# Fitting a nanobody to a PadR family regulator

A tryptophan on a short strand is the landmark of this site on a PadR family transcriptional regulator from Alphaproteobacteria. Nearby lie a helix bearing tyrosine and methionine, and a loop rich in proline and arginine. The binder is a 112-residue nanobody, numbered sequentially rather than by an antibody scheme.

The target sequence: MTRTRVPSPQTKKILSALLDEGDRGDYGYELIRRLGIKSGTLYPILMRLADQGFMEAEWRDPSPPGRPPRQVYRLTARGVELARQNPPELGRNVRASTGPATA

The starting nanobody: EVQLVESGGGLVQAGGSLRLSCVASGIPIEYDSVAWYRQPPGNERDWVATIHLRSSPYADSVKGRFTVSRDNAKNTLYLQMNSLEPEDTATYYCWDFDRDIWGQGTLVTVSS

Predicted complex (target, then binder):
């Protein structure tokens, strides 16, 4: 259940970014911009996460007619679990290192 | 010289079918969000359909009649339009959301 291959550093960053957004999710173009990841890197990872049941996409459009819907990505419950088990590499700093900080 | 070029428009009778093409040059569109829009004469552009990865939402007015698809080997987006109605008369554009690039448009005229 939990013994998937260790996610790549880029996958960990994507998981962390989606974890931060929660049920709201995030747009692909925002992920690209915020994380500095190219579309040719981001979307294969998102598709793999979707195939593995960790992520899902939803078309969301709060706009009136004439504006395009955009796809929003968010973690499934299994994806949240994966993200929590695989935090990104040290962003270090004064992250109050107390919880896993016993580590 | 990134370009999107639409083709396949023309005159068709109501109830007929057309397939539009949007050929992308200078960029691969496989991972892009690309949409079809249409602009009826004297009106604003209206969204028609989008394709992104494996998902393709449609405007209510075209659901069941229009189908969008993509051929990655040809770097081409298609819009299959069936059961055409006079209200479908418009210039049809493709738009790459991620790059903010529009094609020049192809005119579809549906006569009654």

At the outset, the nanobody's CDR1 and CDR2 loops meet the target's helix around Tyr43, and CDR2 also covers the tryptophan, Trp59. CDR3 and the framework rest against the target's Pro68 loop. Each round alters the working design, the best so far, and is compared with it. All structures and changes in binding here are computed predictions, and none has been checked by experiment.

## 1. What does a lysine do at position 50?

Thr50→Lys ranks lower than the starting design. This CDR2 threonine lies against the target's Trp59, and with lysine the model finds no reliable pose. A long, charged side chain probably fits poorly beside the indole ring.

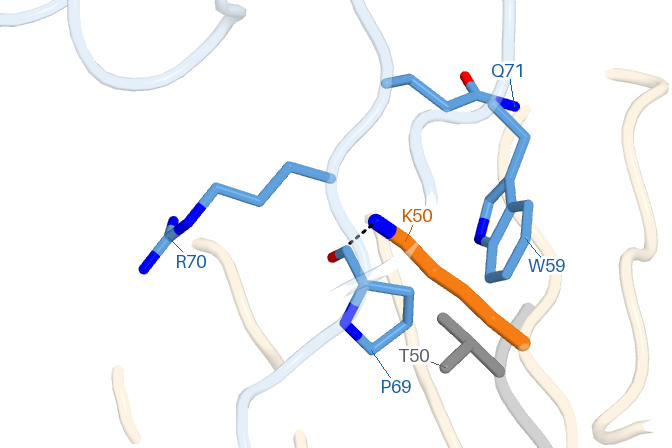
Thr50→Lys near the target's Trp59 and Pro69, with the old side chain gray, the new one orange and target residues blue. Here and below, any dashes link polar atoms that lie close in one sampled model; the text counts only contacts that most of the models share.

## 2. How does threonine compare with tyrosine at 31?

Tyr31→Thr scores below the working design. In CDR1, the tyrosine spreads over the target's Gly40, Tyr43 and Pro44. The variant cannot be placed with confidence, perhaps because threonine offers that helix too little nonpolar surface.

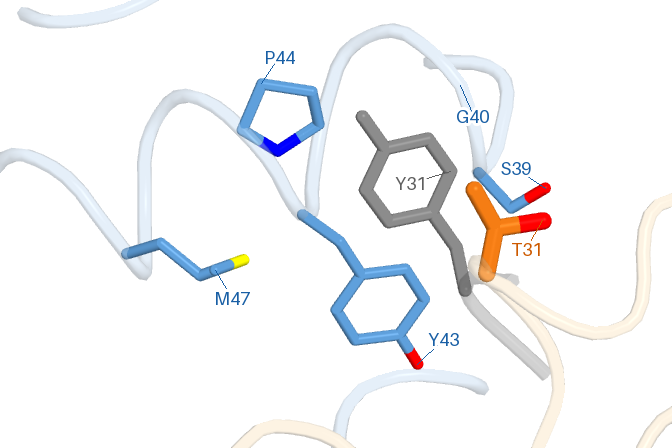
Tyr31→Thr near the target's Gly40, Tyr43 and Pro44, with the variant laid onto the earlier pose.

## 3. What happens when Arg54 becomes asparagine?

Arg54→Asn leaves the ranking about where it was. The CDR2 arginine forms a salt bridge with the target's Asp51, whereas asparagine makes no lasting contact. Elsewhere, the backbone of binder Phe97 gains a hydrogen bond to target Arg70. The salt bridge appears dispensable, but the working design keeps its arginine.

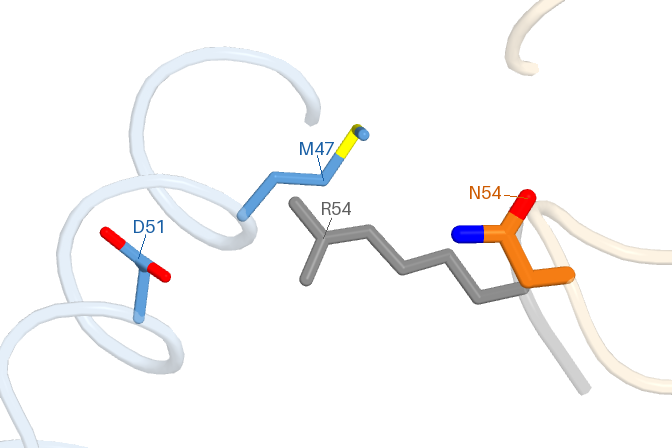
Arg54→Asn with the target's Met47 and Asp51.

## 4. How does proline fare at position 53?

With Leu53→Pro, the design ranks lower. The CDR2 leucine nestles against the target's Tyr43 and Met47, a natural hydrophobic match. Proline has less reach and constrains the backbone, and either could explain why no dependable pose emerges.

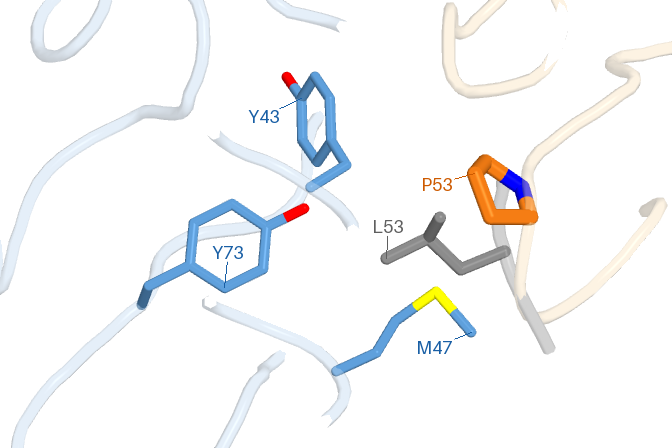
Leu53→Pro with the target's Tyr43, Met47 and Tyr73.

## 5. And isoleucine at position 54?

Arg54→Ile scores below the working design, and its pose is uncertain. Isoleucine cannot pair with the target's Asp51, but asparagine gave up that salt bridge at no clear cost. The likelier trouble is a branched, hydrophobic side chain in a polar spot.

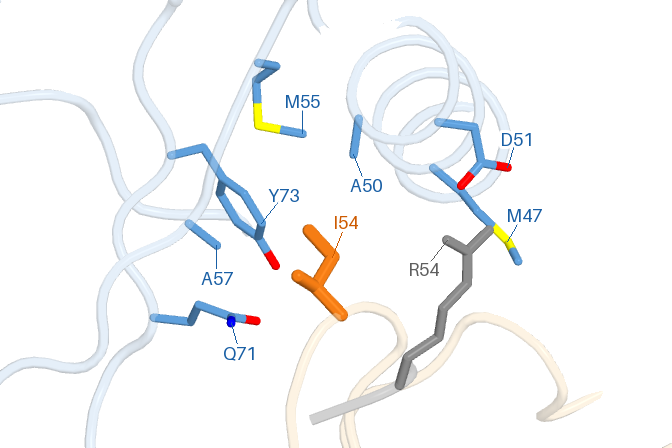
Arg54→Ile amid the target's Met47, Ala50, Asp51 and Tyr73.

## 6. What does isoleucine do at position 31?

Tyr31→Ile ranks about level and is not kept. The pose shifts: instead of spanning the target's Gly40, Tyr43 and Pro44, the new residue leans on Tyr43 alone and hydrogen-bonds to it through the backbone.

Binder Asp98 picks up contact with target Tyr29 and a salt bridge to Arg70. Meanwhile, binder His52 loses its packing on Tyr43 and its hydrogen bond to Tyr73, and binder Ser55 loses its bond to Trp59. Isoleucine, more hydrophobic than threonine, seems able to support an alternative fit.

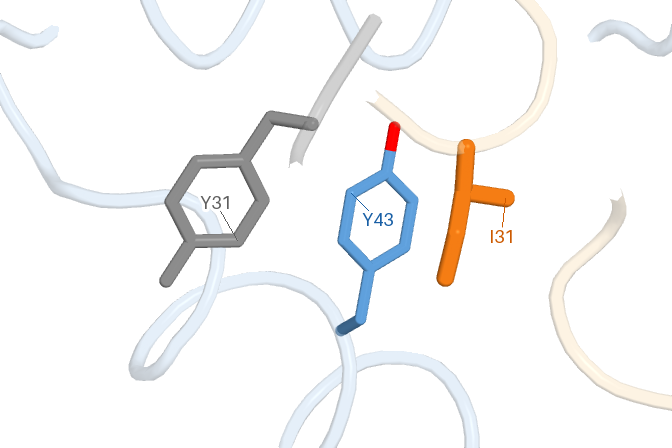
Tyr31→Ile beside the target's Tyr43, with the old binder laid onto the new pose.

## 7. How does threonine fare at position 53?

Leu53→Thr ranks lower. Leucine's contacts with the target's Tyr43 and Met47 give way to an unresolved pose. Threonine is shorter and more polar, so together with proline it suggests that this patch favors leucine's hydrophobic reach.

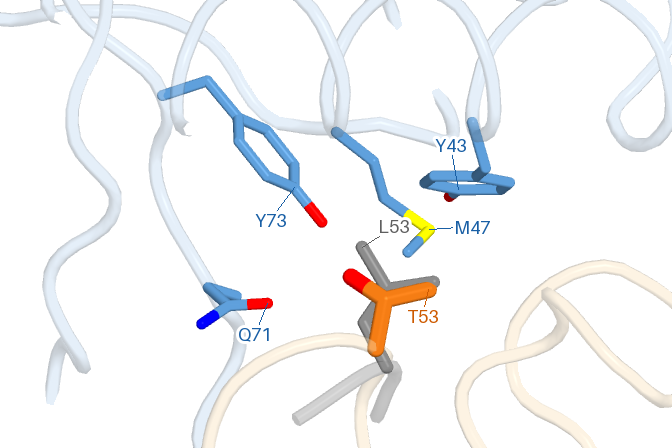
Leu53→Thr with the target's Tyr43, Met47, Gln71 and Tyr73.

## 8. What follows from changing positions 30 and 99?

Glu30→Ile/Arg99→Asn scores below the working design. Neither the CDR1 glutamate nor the CDR3 arginine touches the target consistently, yet the variant has no trustworthy pose. The contacts do not explain this, and neither substitution can be singled out.

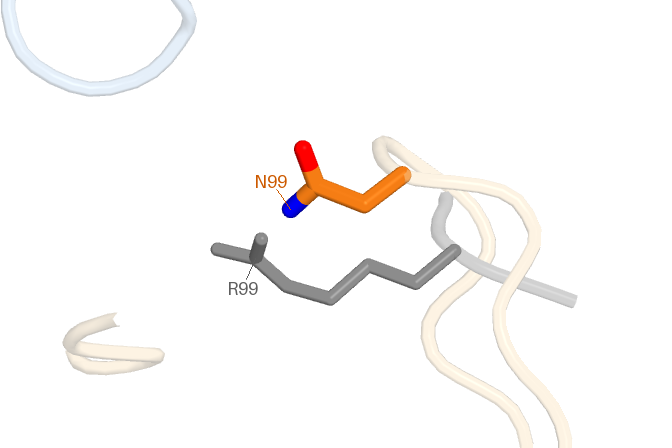
Arg99→Asn, with no target residue close enough to draw.

## 9. What does aspartate do at position 97?

Phe97→Asp makes little difference to the ranking and is not adopted. The CDR3 phenylalanine rests on the target's Pro68 and Arg70, while aspartate forms a salt bridge with Arg70. Binder Tyr31 also loses contact with target Gly40, and binder His52 with Gln71. The new charge pair may roughly offset the lost packing.

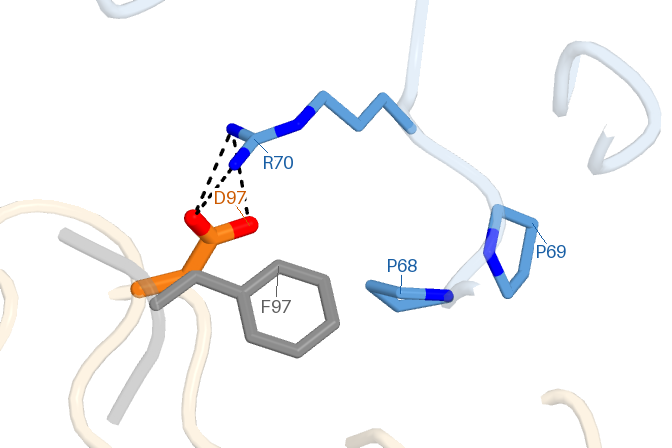
Phe97→Asp with the target's Pro68, Pro69 and Arg70.

## 10. How do changes at 50 and 98 fare together?

The pair Thr50→Glu/Asp98→Phe ranks lower. Beforehand, Thr50 sits against the target's Trp59 and CDR3's Asp98 only grazes Tyr43. Afterward, the model cannot settle on a pose. Charge beside Trp59 would echo round 1, but the bulky phenylalanine could equally be responsible.

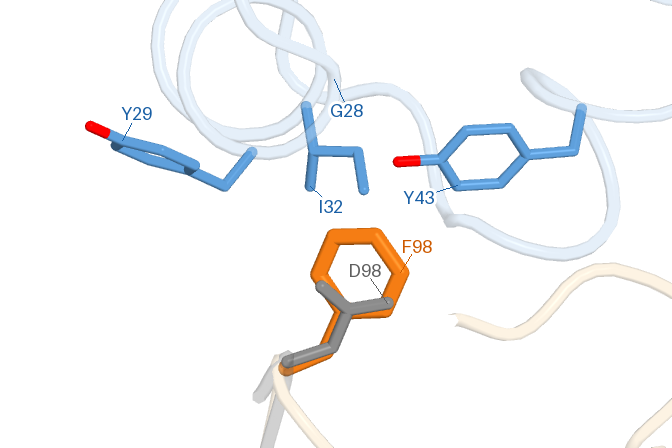
Asp98→Phe near the target's Tyr29, Ile32 and Tyr43.

## 11. What happens when Ile51 becomes threonine?

Ile51→Thr ranks higher and becomes the working design. The CDR2 isoleucine has no stable target contact, and threonine merely brushes Trp59. The gains are in CDR3, where the Phe97 backbone hydrogen-bonds to target Arg70 and Asp98 forms a salt bridge with it. The effect is probably indirect, perhaps a change in how the loops sit.

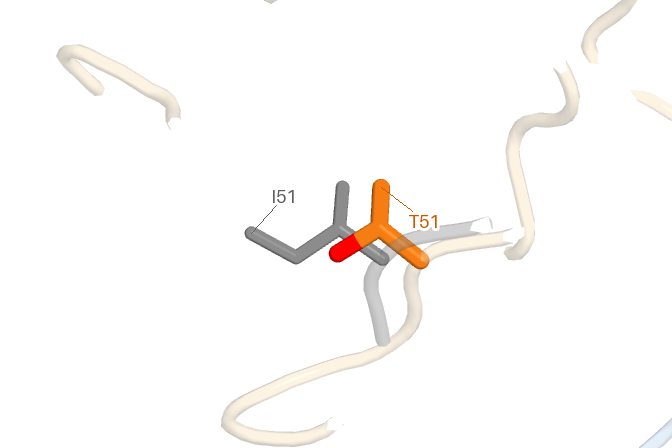
Ile51→Thr, with no target residue near enough to be shown.

## 12. How does leucine compare with phenylalanine at 97?

Phe97→Leu scores above the working design and is carried forward. Leucine keeps the packing on the target's Pro68 and Arg70, though the backbone hydrogen bond to Arg70 goes. Binder Trp95 now reaches target Arg67, while binder Thr50 loses touch with Pro69. A smaller side chain that is still hydrophobic may let CDR3 settle more comfortably against this loop.

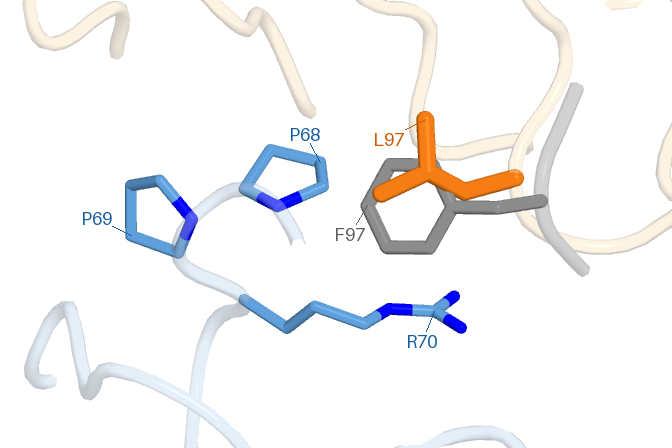
Phe97→Leu with the target's Pro68, Pro69 and Arg70.

## 13. What comes of changing positions 33 and 53?

Ser33→Pro/Leu53→Glu ranks lower. In CDR1, serine's glancing contact with target Arg70 becomes proline packing on Tyr43. Glutamate keeps leucine's contact with Met47, drops Tyr43 and hydrogen-bonds to Tyr73.

Binder Asp32, His52 and Asp98 gain hydrogen bonds to target Ser39, Gln71 and Tyr43, respectively. However, binder Tyr31, Ala35 and Trp95 lose their packing on Ser39, Pro68 and Arg67. The polar gains may not cover the cost of lost packing and a charge beside Met47, though the two substitutions cannot be separated.

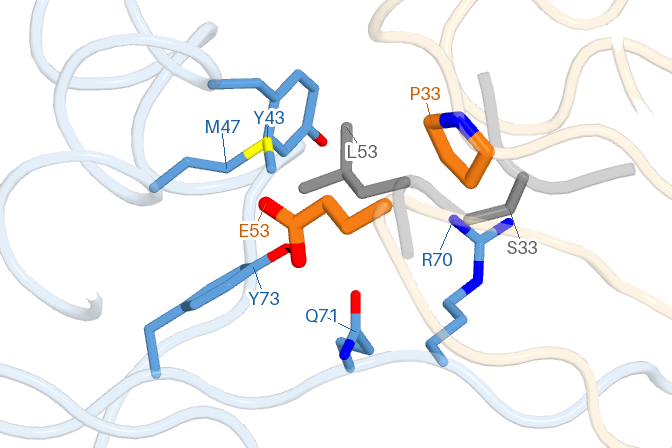
Ser33→Pro/Leu53→Glu with the target's Tyr43, Met47, Arg70 and Tyr73.

## 14. What does asparagine do at position 55?

Ser55→Asn scores far below the working design. The CDR2 serine both touches the target's Trp59 and hydrogen-bonds to it, whereas asparagine keeps only the packing. A new backbone bond from binder Leu97 to target Arg70 does not make up the difference. Serine's short hydroxyl may offer a geometry that the longer amide cannot match.

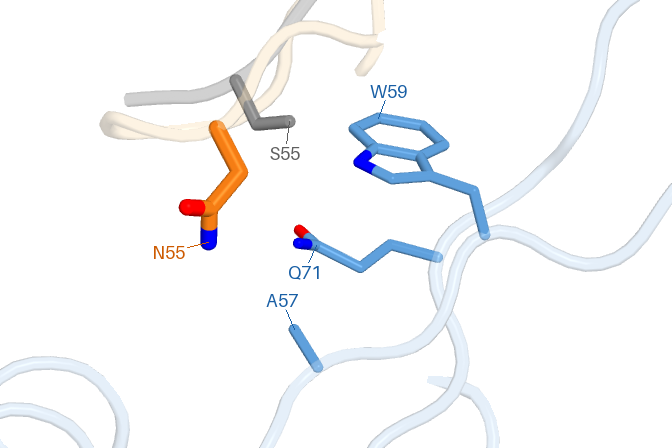
Ser55→Asn with the target's Ala57, Trp59 and Gln71.

## 15. And arginine at the same position?

Ser55→Arg ranks far lower, with no credible pose. Arginine replaces the compact hydroxyl that bonds to target Trp59 with a long, charged chain, which is probably hard to accommodate there.

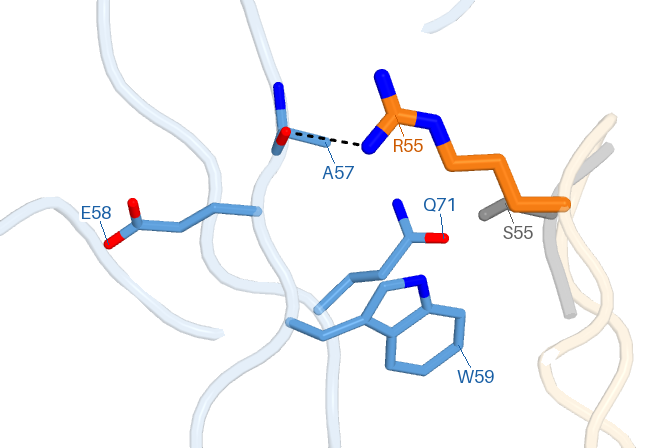
Ser55→Arg near the target's Ala57, Glu58, Trp59 and Gln71.

## 16. How do changes at 56 and 57 fare together?

Ser56→Gly/Pro57→Val ranks higher, and both substitutions join the working design. Glycine, like serine, only skims the target's Trp59. Valine keeps proline's contact with Trp59 and extends to Pro69, while binder His52 gains a hydrogen bond to target Gln71. A more flexible CDR2 and broader hydrophobic contact could both contribute, so the credit belongs to the pair.

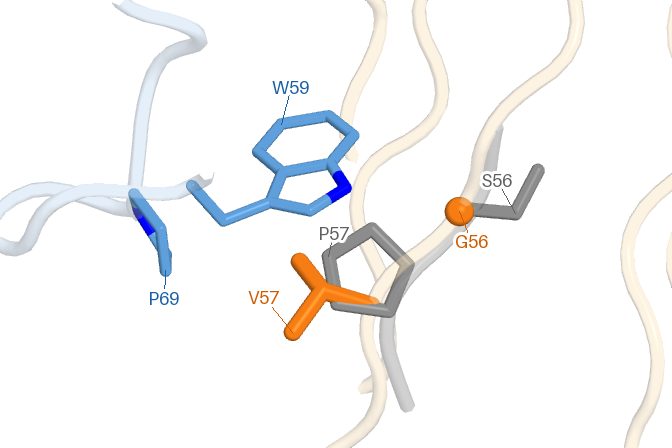
Ser56→Gly/Pro57→Val with the target's Trp59 and Pro69.

## 17. How does threonine compare with serine at 55?

Ser55→Thr scores about even, so serine stays. Threonine preserves the hydrogen bond to the target's Trp59 and adds one to Gln71, although it no longer packs against the tryptophan. This supports the idea that a short side chain with a hydroxyl suits the position.

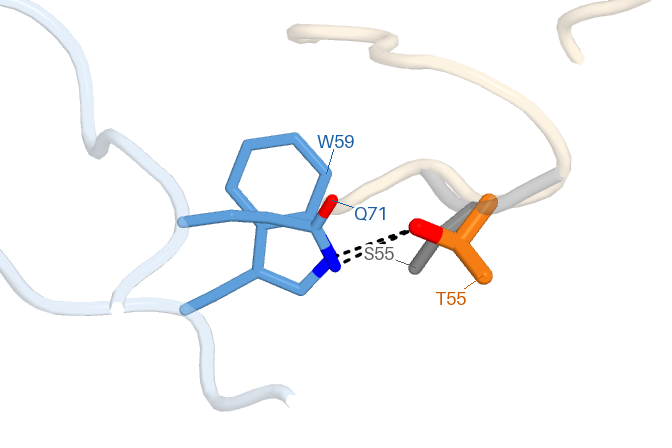
Ser55→Thr with the target's Trp59 and Gln71.

## 18. What follows from changing positions 54 and 56?

With Arg54→Ile/Gly56→Val, the design ranks lower. By now the arginine lies along the target's Met47 as well as pairing with Asp51, and isoleucine holds neither contact. Valine, like glycine, hardly meets Trp59, and binder His52 loses its hydrogen bond to target Gln71. Isoleucine alone scored lower in round 5, making it a plausible cause, but valine may also restrict the loop.

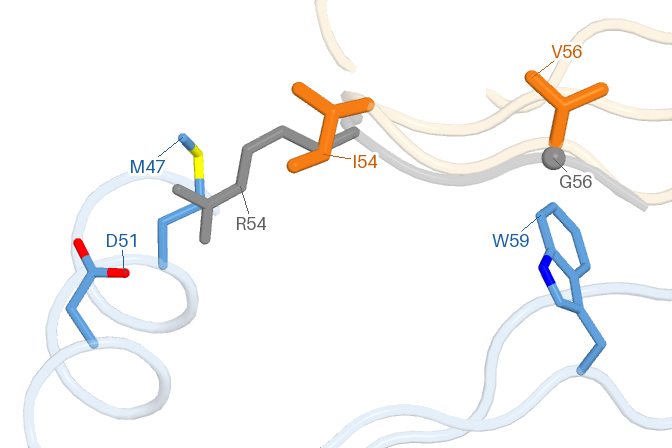
Arg54→Ile/Gly56→Val with the target's Met47, Asp51 and Trp59.

## 19. How does arginine at 55 fare beside Gly56 and Val57?

Ser55→Arg scores below the working design. This time it has a defined pose, lying against the target's Ala57, Trp59 and Gln71 and hydrogen-bonding to Gln71. Binder His52 gains a backbone bond to Gln71 but loses its packing on Trp59, and serine's bond to Trp59 is gone. The altered loop may make room for arginine, but the added contacts do not seem to replace those lost at the tryptophan.

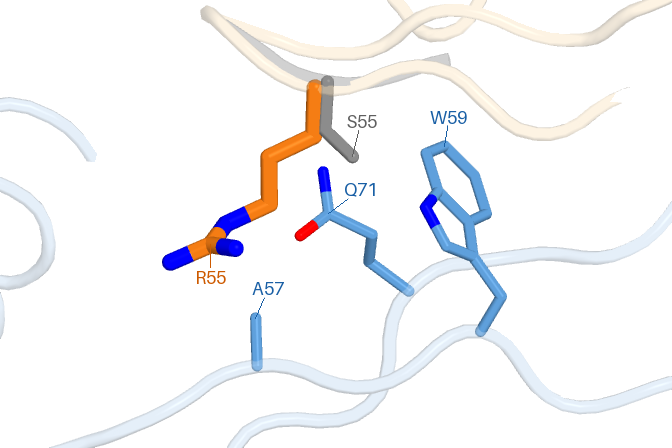
Ser55→Arg with the target's Ala57, Trp59 and Gln71.

## What this target wants from a binder

The best design is the one from round 16, carrying Ile51→Thr/Ser56→Gly/Pro57→Val/Phe97→Leu. It ranks far higher than the start, and its interface is predicted with confidence.

Its sequence: EVQLVESGGGLVQAGGSLRLSCVASGIPIEYDSVAWYRQPPGNERDWVATTHLRSGVYADSVKGRFTVSRDNAKNTLYLQMNSLEPEDTATYYCWDLDRDIWGQGTLVTVSS

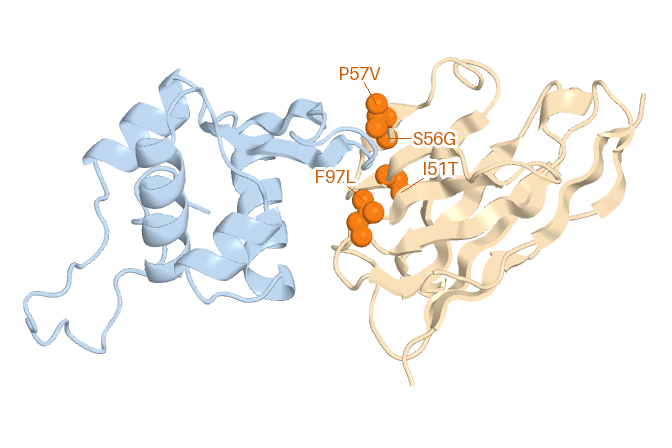
The final complex, with the target pale blue, the binder pale orange and the side chains that differ from the start as orange spheres.

Around the target's Trp59, the predictions favor compact, uncharged binder residues: threonine at 50, serine or threonine at 55, and the Gly56/Val57 pair, with Thr51 apparently helping indirectly. Binder His52 links this patch to the helix, touching Trp59 and Tyr43 and hydrogen-bonding to Gln71 and Tyr73.

On the helix, they favor hydrophobic coverage from binder Tyr31, or isoleucine in a shifted pose, and from Leu53 against target Tyr43 and Met47. Binder position 54 does best when polar, although its salt bridge to target Asp51 looks optional.

At the target's loop, binder Ala35, Tyr37, Trp47 and Trp95 gather around Pro68. Leucine is preferred at binder position 97, with Asp98 next door pairing with target Arg70.

The predictions argue against lysine at binder position 50, threonine at 31, proline or threonine at 53, isoleucine at 54, and especially asparagine or arginine at 55.